Side-chain replacements in a nanobody against a dinitrogenase iron-molybdenum cofactor biosynthesis protein

The target was a dinitrogenase iron-molybdenum cofactor biosynthesis protein from Bacillota: MKIVLPVEDRSIDAKVSAHFGRTQYYLAYDDITREYDIEENTAAKSQGGAGIKAAQTVVDLGADVLITPRLGENAAEVLRAAGVRLYASIEGTAFTNISRMIKGELETLEGIHPGFHGHGEK

The starting nanobody, numbered sequentially along its chain, was: QLQLVESGGGLVQAGGSMRLSCAASGSIDDYIDGWHRQAPGKQRELVAAILDDVTFYDDSVKGRFTISRDNTKNTVYLQMNSLKVEDTAVYYCARIPATRPGGYYWGQGTQVTVSS

Here is the predicted structure of the unmutated complex.
């Protein structure tokens, strides 16, 4: 299982970034080989479409799982269409979030309403 | 109080092996354990880290070093194989809270010297 997270810096003890599409780096961890890789997000400075471009980057990294605090609707559609499972990050480091994912202790992102604040009840 | 005490350092020939131990006092709850090293004139760098079954290794030590933890002894190990002169450094064990705010707790360090 390859787990991908947006991270604030190159260290594995970096915090999970609040900004999926605008993060500087993505950490990819393979829980079978115990290998990790940290990729710079070249789309972070793009004008428009950063979320979709970031979603494609995550797919191209071969992710089975994305862990992030938030995700835009268009990025979520790209990731789900590619079979990437979406989980909500917890406060703390990427390392902690990976451990919680492997233990089955993270909640899914299903029901997240990206970009909405306030009213949407029905 | 949390205290970290390293042991196992010393002099070893290149190609040799050595195991470092880090005994921790106090609770073992919810910490990331790691080994850092500082070579002369260099900044301290993370070498390996462990939380539960998740491990991290710096690229320079992958395949040669293994971090492990014995929760019953509250002790973290670094098994170092195929040692190189470039591995010469003071090795520090460190601990950081996994889910709550807080800084590093550091051991006093143990010298590892790899001779050619």
């Amino acid at each position: 299982m390859k787990i991908v997270l947006p991270v604030e810096d190159r260290s594995i003890d970096a915090k999970v970034s609040a900004h999926f599409g605008r993060t500087q780096y993505y950490l990819a961890y393979d829980d079978i080989t115990r290998e990790y890789d940290i990729e710079e997000n070249t789309a972070a400075k793009s004008q428009g479409g950063a979320g979709i471009k970031a979603a494609q980057t995550v797919v191209d990294l071969g992710a089975d799982v994305l862990i992030t605090p938030r995700l835009g609707e268009n990025a979520a559609e790209v990731l789900r269409a590619a079979g990437v499972r979406l989980y909500a990050s917890i406060e703390g480091t990427a390392f902690t979030n990976i451990s919680r994912m492997i233990k089955g202790e993270l909640e899914t992102l299903e029901g997240i309403h990206p970009g909405f604040h306030g009213h949407g009840e029905k | 109080q949390l205290q970290l005490v390293e042991s196992g350092g010393g002099l070893v020939q290149a190609g040799g092996s050595m195991r470092l131990s880090c005994a921790a006092s106090g609770s073992i709850d919810d910490y990331i354990d790691g080994w850092h090293r500082q070579a002369p004139g260099k900044q301290r760098e993370l070498v390996a880290a462990i939380l539960d079954d998740v491990t991290f290794y710096d690229d320079s030590v992958k395949g040669r070093f293994t971090i492990s933890r014995d929760n019953t002894k509250n002790t973290v190990y670094l098994q170092m194989n195929s040692l190189k002169v470039e591995d010469t450094a003071v090795y520090y064990c460190a601990r950081i809270p996994a889910t709550r705010p807080g800084g590093y707790y550091w051991g006093q360090g143990t010298q590892v010297t790899v001779s050619s």

Every structure and outcome here was computed by a model, and none was measured in an experiment.

Round 1. With tyrosine in place of Val54 in the binder's CDR2, computed binding went down sharply from that of the starting design, which remained the reference. The valine had nestled against target Tyr29, Phe95, Ile98 and Ser99, a largely nonpolar patch. The model could not place the tyrosine variant with confidence, so its contacts were unknown, but a phenol ring was plausibly too large for the space.

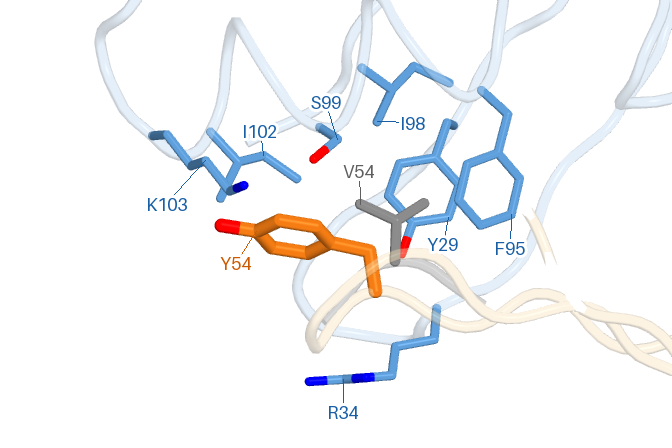
Tyrosine (orange) in place of binder Val54 (gray), with target residues including Tyr29, Phe95, Ile98 and Ser99 in blue. Here and below, any dashes link polar atoms that lie close in one sampled model; the description keeps to bonds found in a majority of the models.

Round 2. Serine in place of Thr99 in CDR3 left predicted affinity about the same and was not kept. Threonine had only grazed target Glu91, Thr96 and Arg100, and serine lay just as loosely by Glu91, Gly92 and Thr96, suggesting that threonine's methyl group did little. Binder Asp30 lost its salt bridge to target Arg100, and binder Leu51 its contact with target Thr96, at no evident cost.

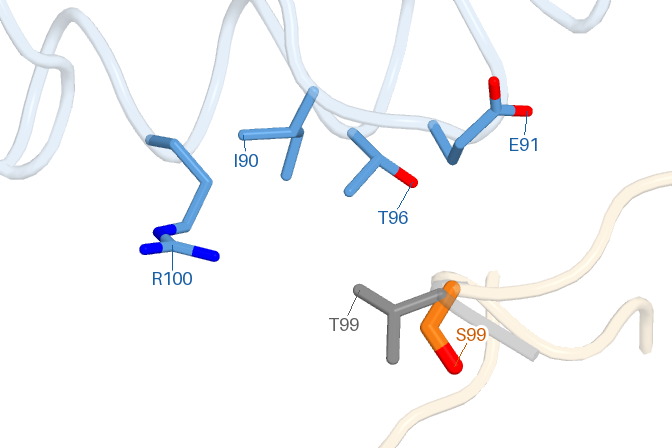
Serine in place of binder Thr99, with target Ile90, Glu91, Thr96 and Arg100.

Round 3. Asparagine in place of binder Thr99 was level with the reference by the score, and threonine stayed. The amide merely brushed target Gly92 and Thr96. Binder Ile32 gained contact with target Ile12, while the Asp30 salt bridge and the contact of binder Leu51 with target Ser99 dropped away. Small polar side chains seemed interchangeable at this edge of the interface.

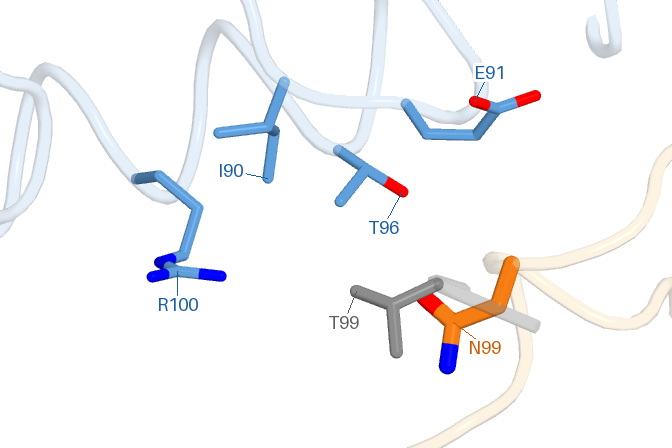
Asparagine in place of binder Thr99, beside target Ile90, Glu91, Thr96 and Arg100.

Round 4. Tryptophan in place of Thr55 in CDR2 made the nanobody about as likely to bind as before, by the model. Where threonine had skimmed target Tyr29, Arg34 and Phe95, tryptophan lay against Arg34 and formed a backbone hydrogen bond with Tyr29. Binder Ala98 added a backbone hydrogen bond with target Thr93, and binder Leu51 lost contact with target Thr96. There was apparently room for a large ring but no net benefit, and the reference stood.

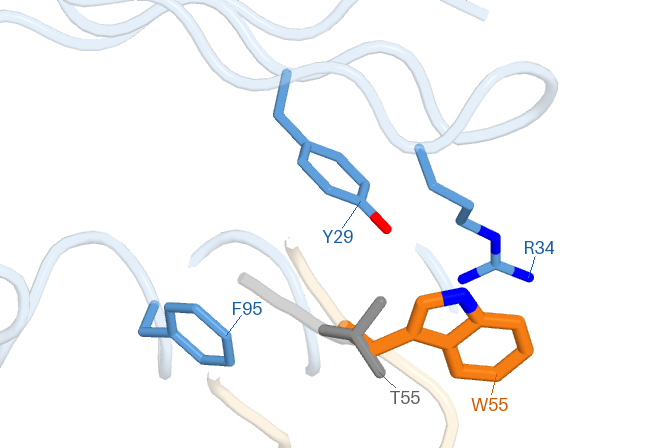
Tryptophan in place of binder Thr55, with target Tyr29, Arg34 and Phe95.

Round 5. With tyrosine in place of Asp52 in CDR2, predicted affinity decreased greatly, and the replacement was dropped. The aspartate had made a hydrogen bond to target Ser99 and a salt bridge with target Lys103, both on a helix. No reliable arrangement of the complex emerged with tyrosine. Losing the negative charge opposite the lysine was a likely cause, although the added bulk could also have mattered.

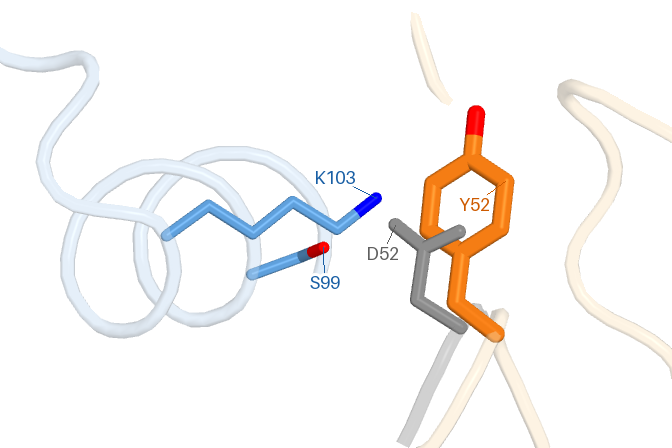
Tyrosine in place of binder Asp52, with target Ser99 and Lys103.

Round 6. Phenylalanine in place of Ile32 in CDR1 was inferior by the score, so isoleucine was retained. It had rested against target Thr93 and Phe95, whereas the model was unsure how the phenylalanine variant would sit. Both side chains are hydrophobic, which suggested that the trouble lay in the size or flat shape of the ring.

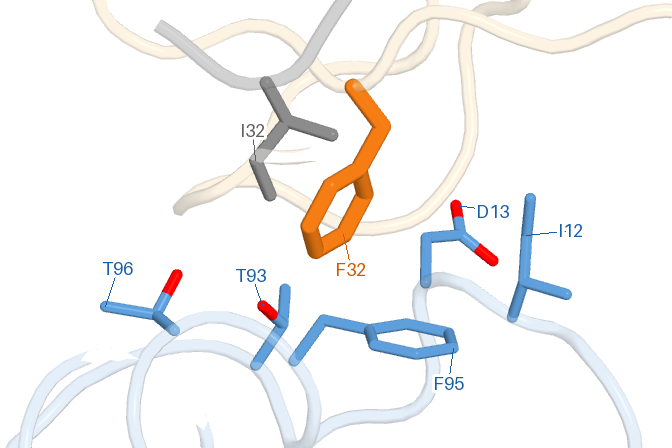
Phenylalanine in place of binder Ile32, with target Ile12, Asp13, Thr93, Phe95 and Thr96.

Round 7. With methionine in place of Tyr57 in CDR2, computed binding held steady, and the reference did not change. Neither side chain kept up any contact with the target, which probably explained the tolerance. A backbone hydrogen bond between binder Asp53 and target Arg34 disappeared without a noticeable penalty.

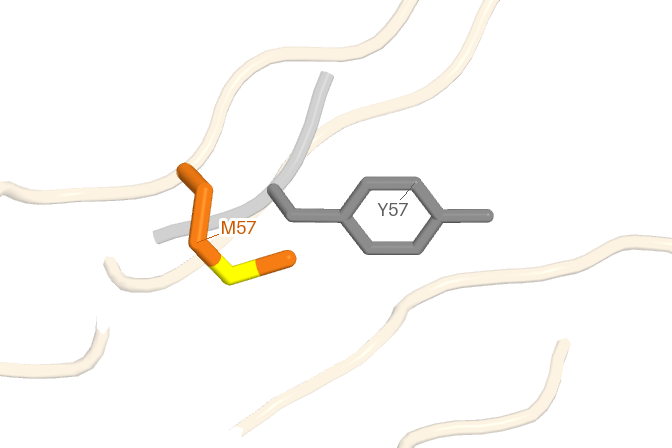
Methionine in place of binder Tyr57, with no target residue near enough to be drawn.

Round 8. Asparagine in place of binder Val54 made the design far less likely to bind, by the model, and was discarded. The valine's fit against target Tyr29, Phe95, Ile98 and Ser99 gave way to an uncertain docking. Asparagine is close to valine in size, so bulk alone could hardly explain the sensitivity of this position. More likely, the nonpolar patch offered an amide too little in exchange for the water it would have to shed.

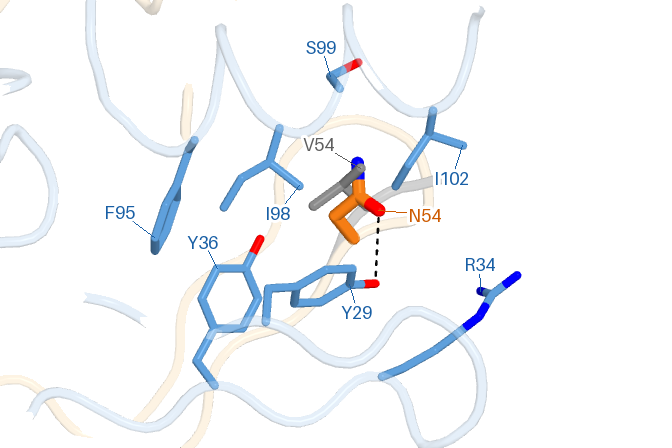
Asparagine in place of binder Val54, among target residues including Tyr29, Phe95, Ile98 and Ser99.

Round 9. Tyrosine in place of Ala49 in CDR2 brought no real change in predicted affinity and was not carried forward. Alanine had lightly touched target Phe95, while tyrosine leaned on target Ile12. Binder Thr55 gained a backbone hydrogen bond with target Tyr29, and binder Lys62 a salt bridge with target Glu35. The binder's Asp30 salt bridge and Asp53 backbone hydrogen bond were lost, so gains and losses may have cancelled.

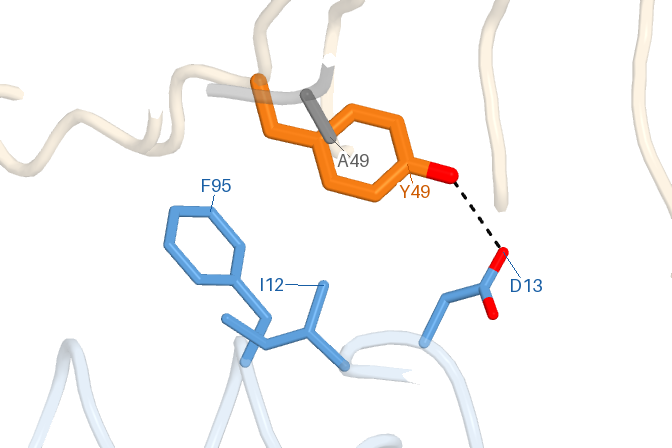
Tyrosine in place of binder Ala49, with target Ile12, Asp13 and Phe95.

Round 10. Tryptophan in place of binder Val54 was far inferior by the score, and valine stayed. The model found no dependable placement to succeed the one that had set valine against target Tyr29, Phe95, Ile98 and Ser99. Taken with tyrosine and asparagine, the result suggested that this site needed a side chain that was both compact and nonpolar.

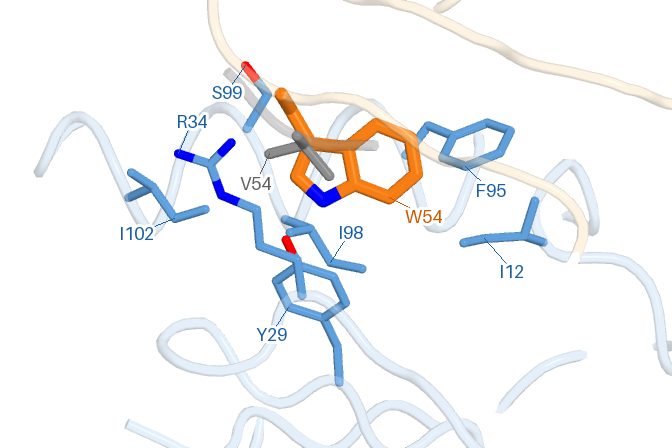
Tryptophan in place of binder Val54, with target residues including Tyr29, Phe95, Ile98, Ser99 and Ile102.

Round 11. With methionine in place of binder Thr55, computed binding went up, and this design became the reference. Threonine's glancing contacts gave way to packing against target Arg34 and a backbone hydrogen bond with target Tyr29, although the binder's Asp30 salt bridge was lost. A flexible methionine can lie along the aliphatic stem of an arginine. Tryptophan had made the same contacts without a gain, however, so they did not fully explain the improvement.

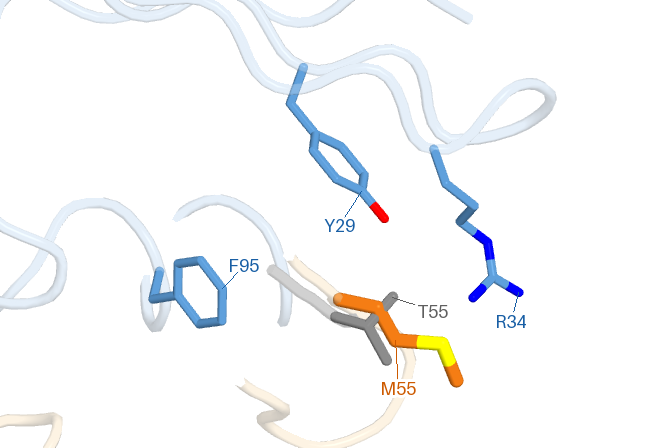
Methionine in place of binder Thr55, with target Tyr29, Arg34 and Phe95.

Round 12. Asparagine in place of Leu51 in CDR2 decreased predicted affinity steeply and was set aside. Leucine had covered Phe95, Thr96 and Ser99 on the target's helix, and the variant could not be docked with any certainty. Asparagine branches much as leucine does but is polar, which pointed to a need for hydrophobic contact here.

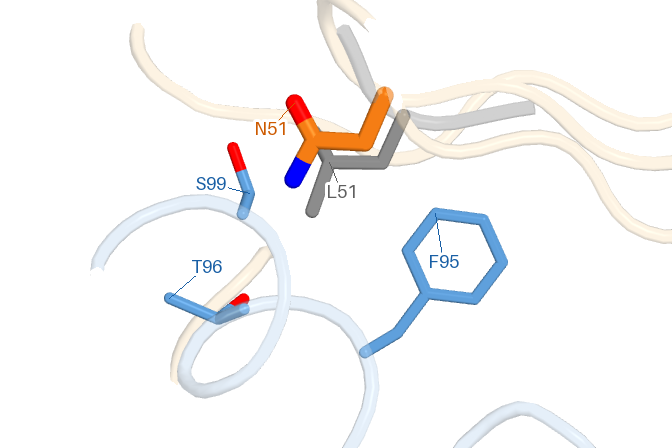
Asparagine in place of binder Leu51, with target Phe95, Thr96 and Ser99.

Round 13. With glycine in place of binder Leu51, computed binding went down, and the reference was kept. Glycine held none of leucine's contacts, and the nanobody shifted on the target. Binder Met55 formed backbone-to-backbone hydrogen bonds with target Arg34 and Tyr36, and binder Asp58 made a salt bridge with target Arg10. Meanwhile binder Asp52 lost its hydrogen bond to target Ser99 and its packing against Lys103, and binder Ala49 lost a contact with target Ile12. The new polar links apparently did not make up for the reduced contact with the helix.

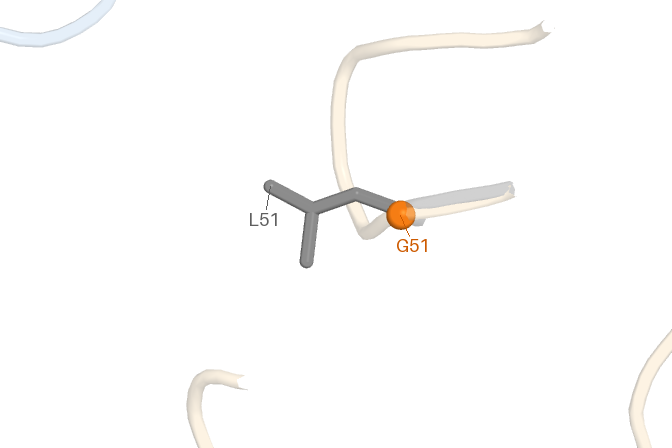
Glycine in place of binder Leu51, with the old binder laid onto the new pose and no target residue close enough to be drawn.

Round 14. Histidine in place of Ala98 in CDR3 was on a par with the reference by the score and was not adopted. Alanine had used backbone hydrogen bonds to engage target Thr93 and Thr96. Histidine preserved the backbone-to-backbone bond with Thr93, and it both hydrogen-bonded to and pressed against Thr96. Binder Tyr104 also came into contact with target Asp13. The lack of a gain suggested that position 98 contributed mainly through its backbone.

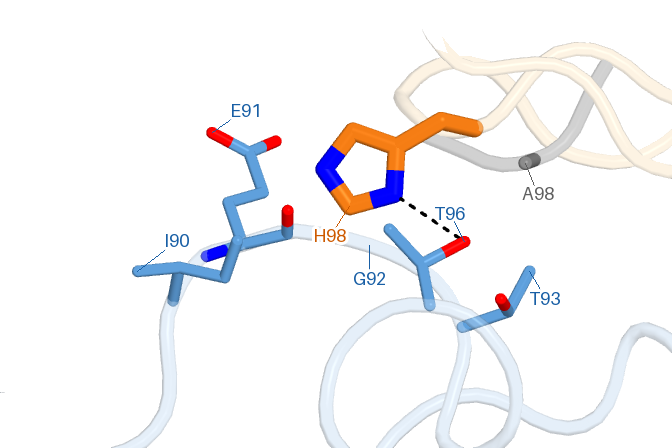
Histidine in place of binder Ala98, with target Ile90, Glu91, Gly92, Thr93 and Thr96.

Round 15. With leucine in place of Ile96 in CDR3, predicted affinity increased greatly, and this design, still carrying Met55, became the reference. Isoleucine had only brushed target Ile12 and Asp13, and leucine was similarly marginal beside Asp13 and Thr93. Elsewhere, binder Tyr104 gained a hydrogen bond to target Asp13, and binder Met55 a backbone hydrogen bond with target Tyr36. Binder Ala49 lost contact with target Ile12, as did binder Val54 with target Tyr29 and Ile98. The benefit was probably indirect: moving the side chain's branch point away from the backbone may have let CDR3 and the wider interface settle differently.

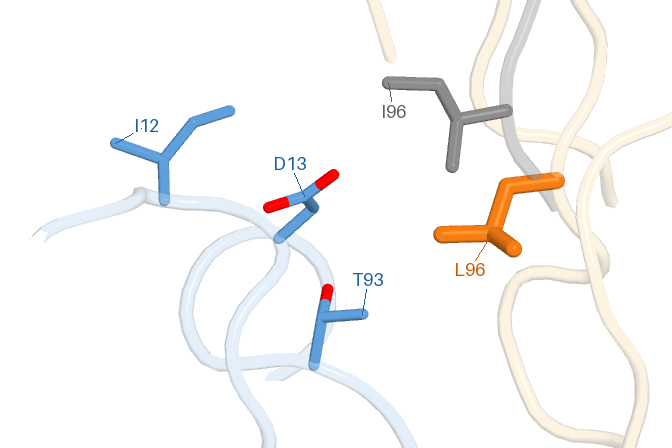
Leucine in place of binder Ile96, with target Ile12, Asp13 and Thr93.

Round 16. Isoleucine in place of binder Leu51 left the nanobody much less likely to bind, by the model, so leucine remained. Its seat on target Phe95, Thr96 and Ser99 had no trustworthy counterpart in the variant. Because the two residues are isomers, hydrophobicity was evidently not enough. Together with asparagine and glycine, this implied that the helix surface suited leucine's particular shape as well as its nonpolar character.

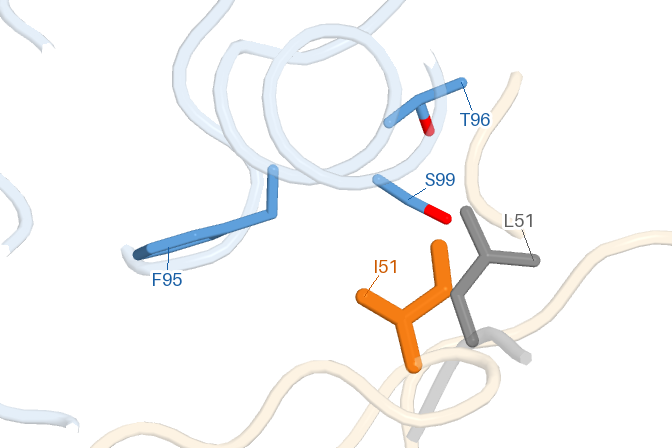
Isoleucine in place of binder Leu51, beside target Phe95, Thr96 and Ser99.

Round 17. With threonine in place of binder Met55, restoring the starting residue, computed binding was essentially unchanged, and the reference kept methionine. Both residues made the backbone hydrogen bond with target Tyr36, though with threonine binder Ile32 lost contact with target Thr93. Methionine's earlier advantage thus seemed to depend on context, fading once Leu96 was present in the binder.

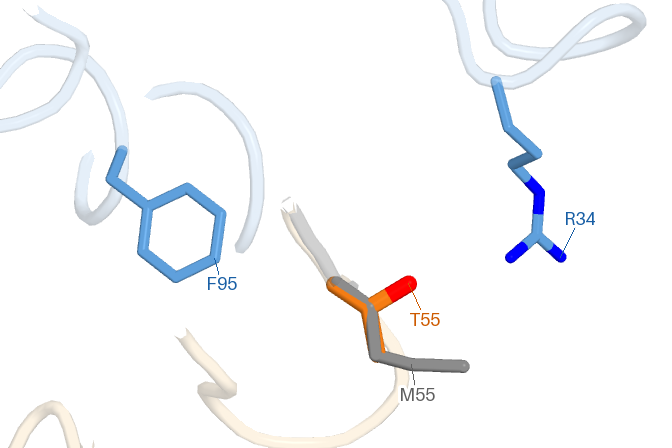
Threonine in place of binder Met55, with target Arg34 and Phe95.

Round 18. Serine in place of binder Ala49 was greatly inferior by the score and was not retained. Both residues sat against target Phe95. Binder Val54 regained contact with target Tyr29, but binder Met55 lost its backbone hydrogen bond with target Tyr36. That loss, or a hydroxyl held close to a nonpolar ring, may have been costly, though the contacts did not clearly account for so large a drop. Size alone seemed an unlikely cause, since tyrosine had been tolerated here in the starting design.

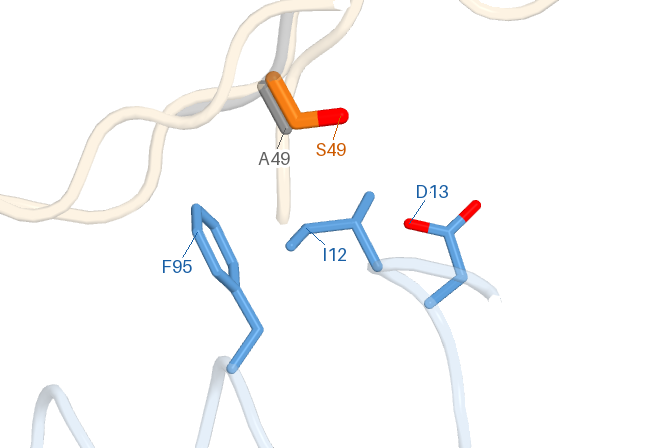
Serine in place of binder Ala49, with target Ile12, Asp13 and Phe95.

Round 19. With glutamate in place of Asp30 in CDR1, predicted affinity decreased by a wide margin, and aspartate was kept. Glutamate carries the same charge on a longer arm, and both residues formed a salt bridge with target Arg100. The contacts did not explain this result, particularly as earlier variants had lost the bridge altogether without harm.

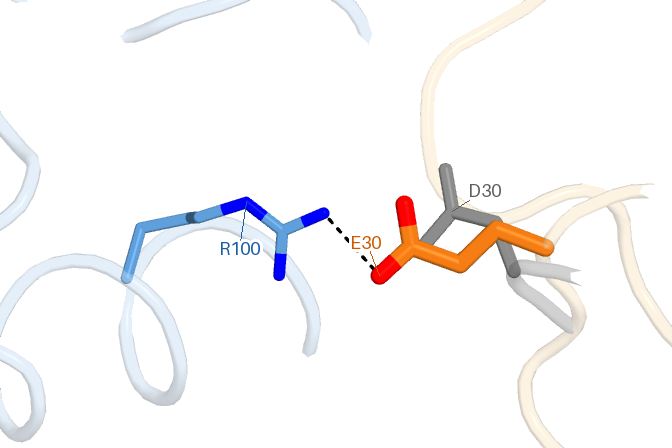
Glutamate in place of binder Asp30, with target Arg100.

The best design overall came from round 15, with methionine in place of Thr55 and leucine in place of Ile96. Its predicted affinity was far above that of the start, and its interface was modelled with confidence. Its sequence was: QLQLVESGGGLVQAGGSMRLSCAASGSIDDYIDGWHRQAPGKQRELVAAILDDVMFYDDSVKGRFTISRDNTKNTVYLQMNSLKVEDTAVYYCARLPATRPGGYYWGQGTQVTVSS

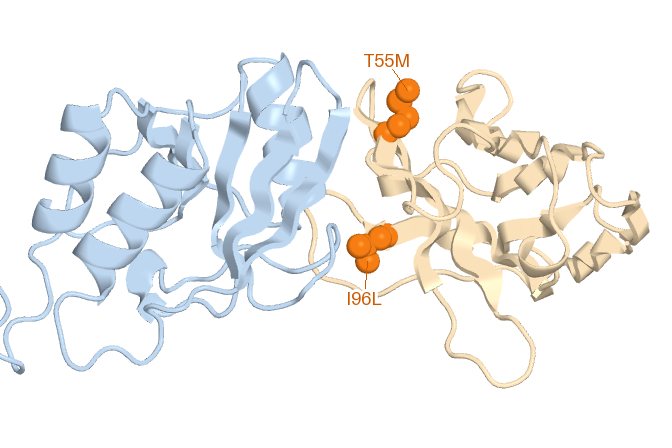
The whole final complex, with the target pale blue, the binder pale orange and the side chains that differ from the start as orange spheres.

The predictions favored a binder that surrounded target Phe95 with closely fitting nonpolar side chains. These were leucine at position 51, a compact valine at 54, isoleucine at 32 and, in the final setting, alanine at 49. Binder Phe56 joined this cluster and, like Leu46, met target Ile12, though neither was varied. Around that core, the predictions favored aspartate at binder position 52, facing target Ser99 and Lys103, and aspartate over glutamate at 30, facing target Arg100. Leucine at binder position 96 gave the largest computed gain, accompanied by hydrogen bonds from binder Tyr104 to target Asp13 and from binder position 55 to target Tyr36. With that leucine present, either methionine or threonine served at 55.

The model was indifferent to the replacements tried at binder positions 57, 98 and 99. It disfavored aromatic rings at 32, 52 and 54, polar side chains at 51 and 54, serine at 49, and removing or reshaping the side chain of Leu51.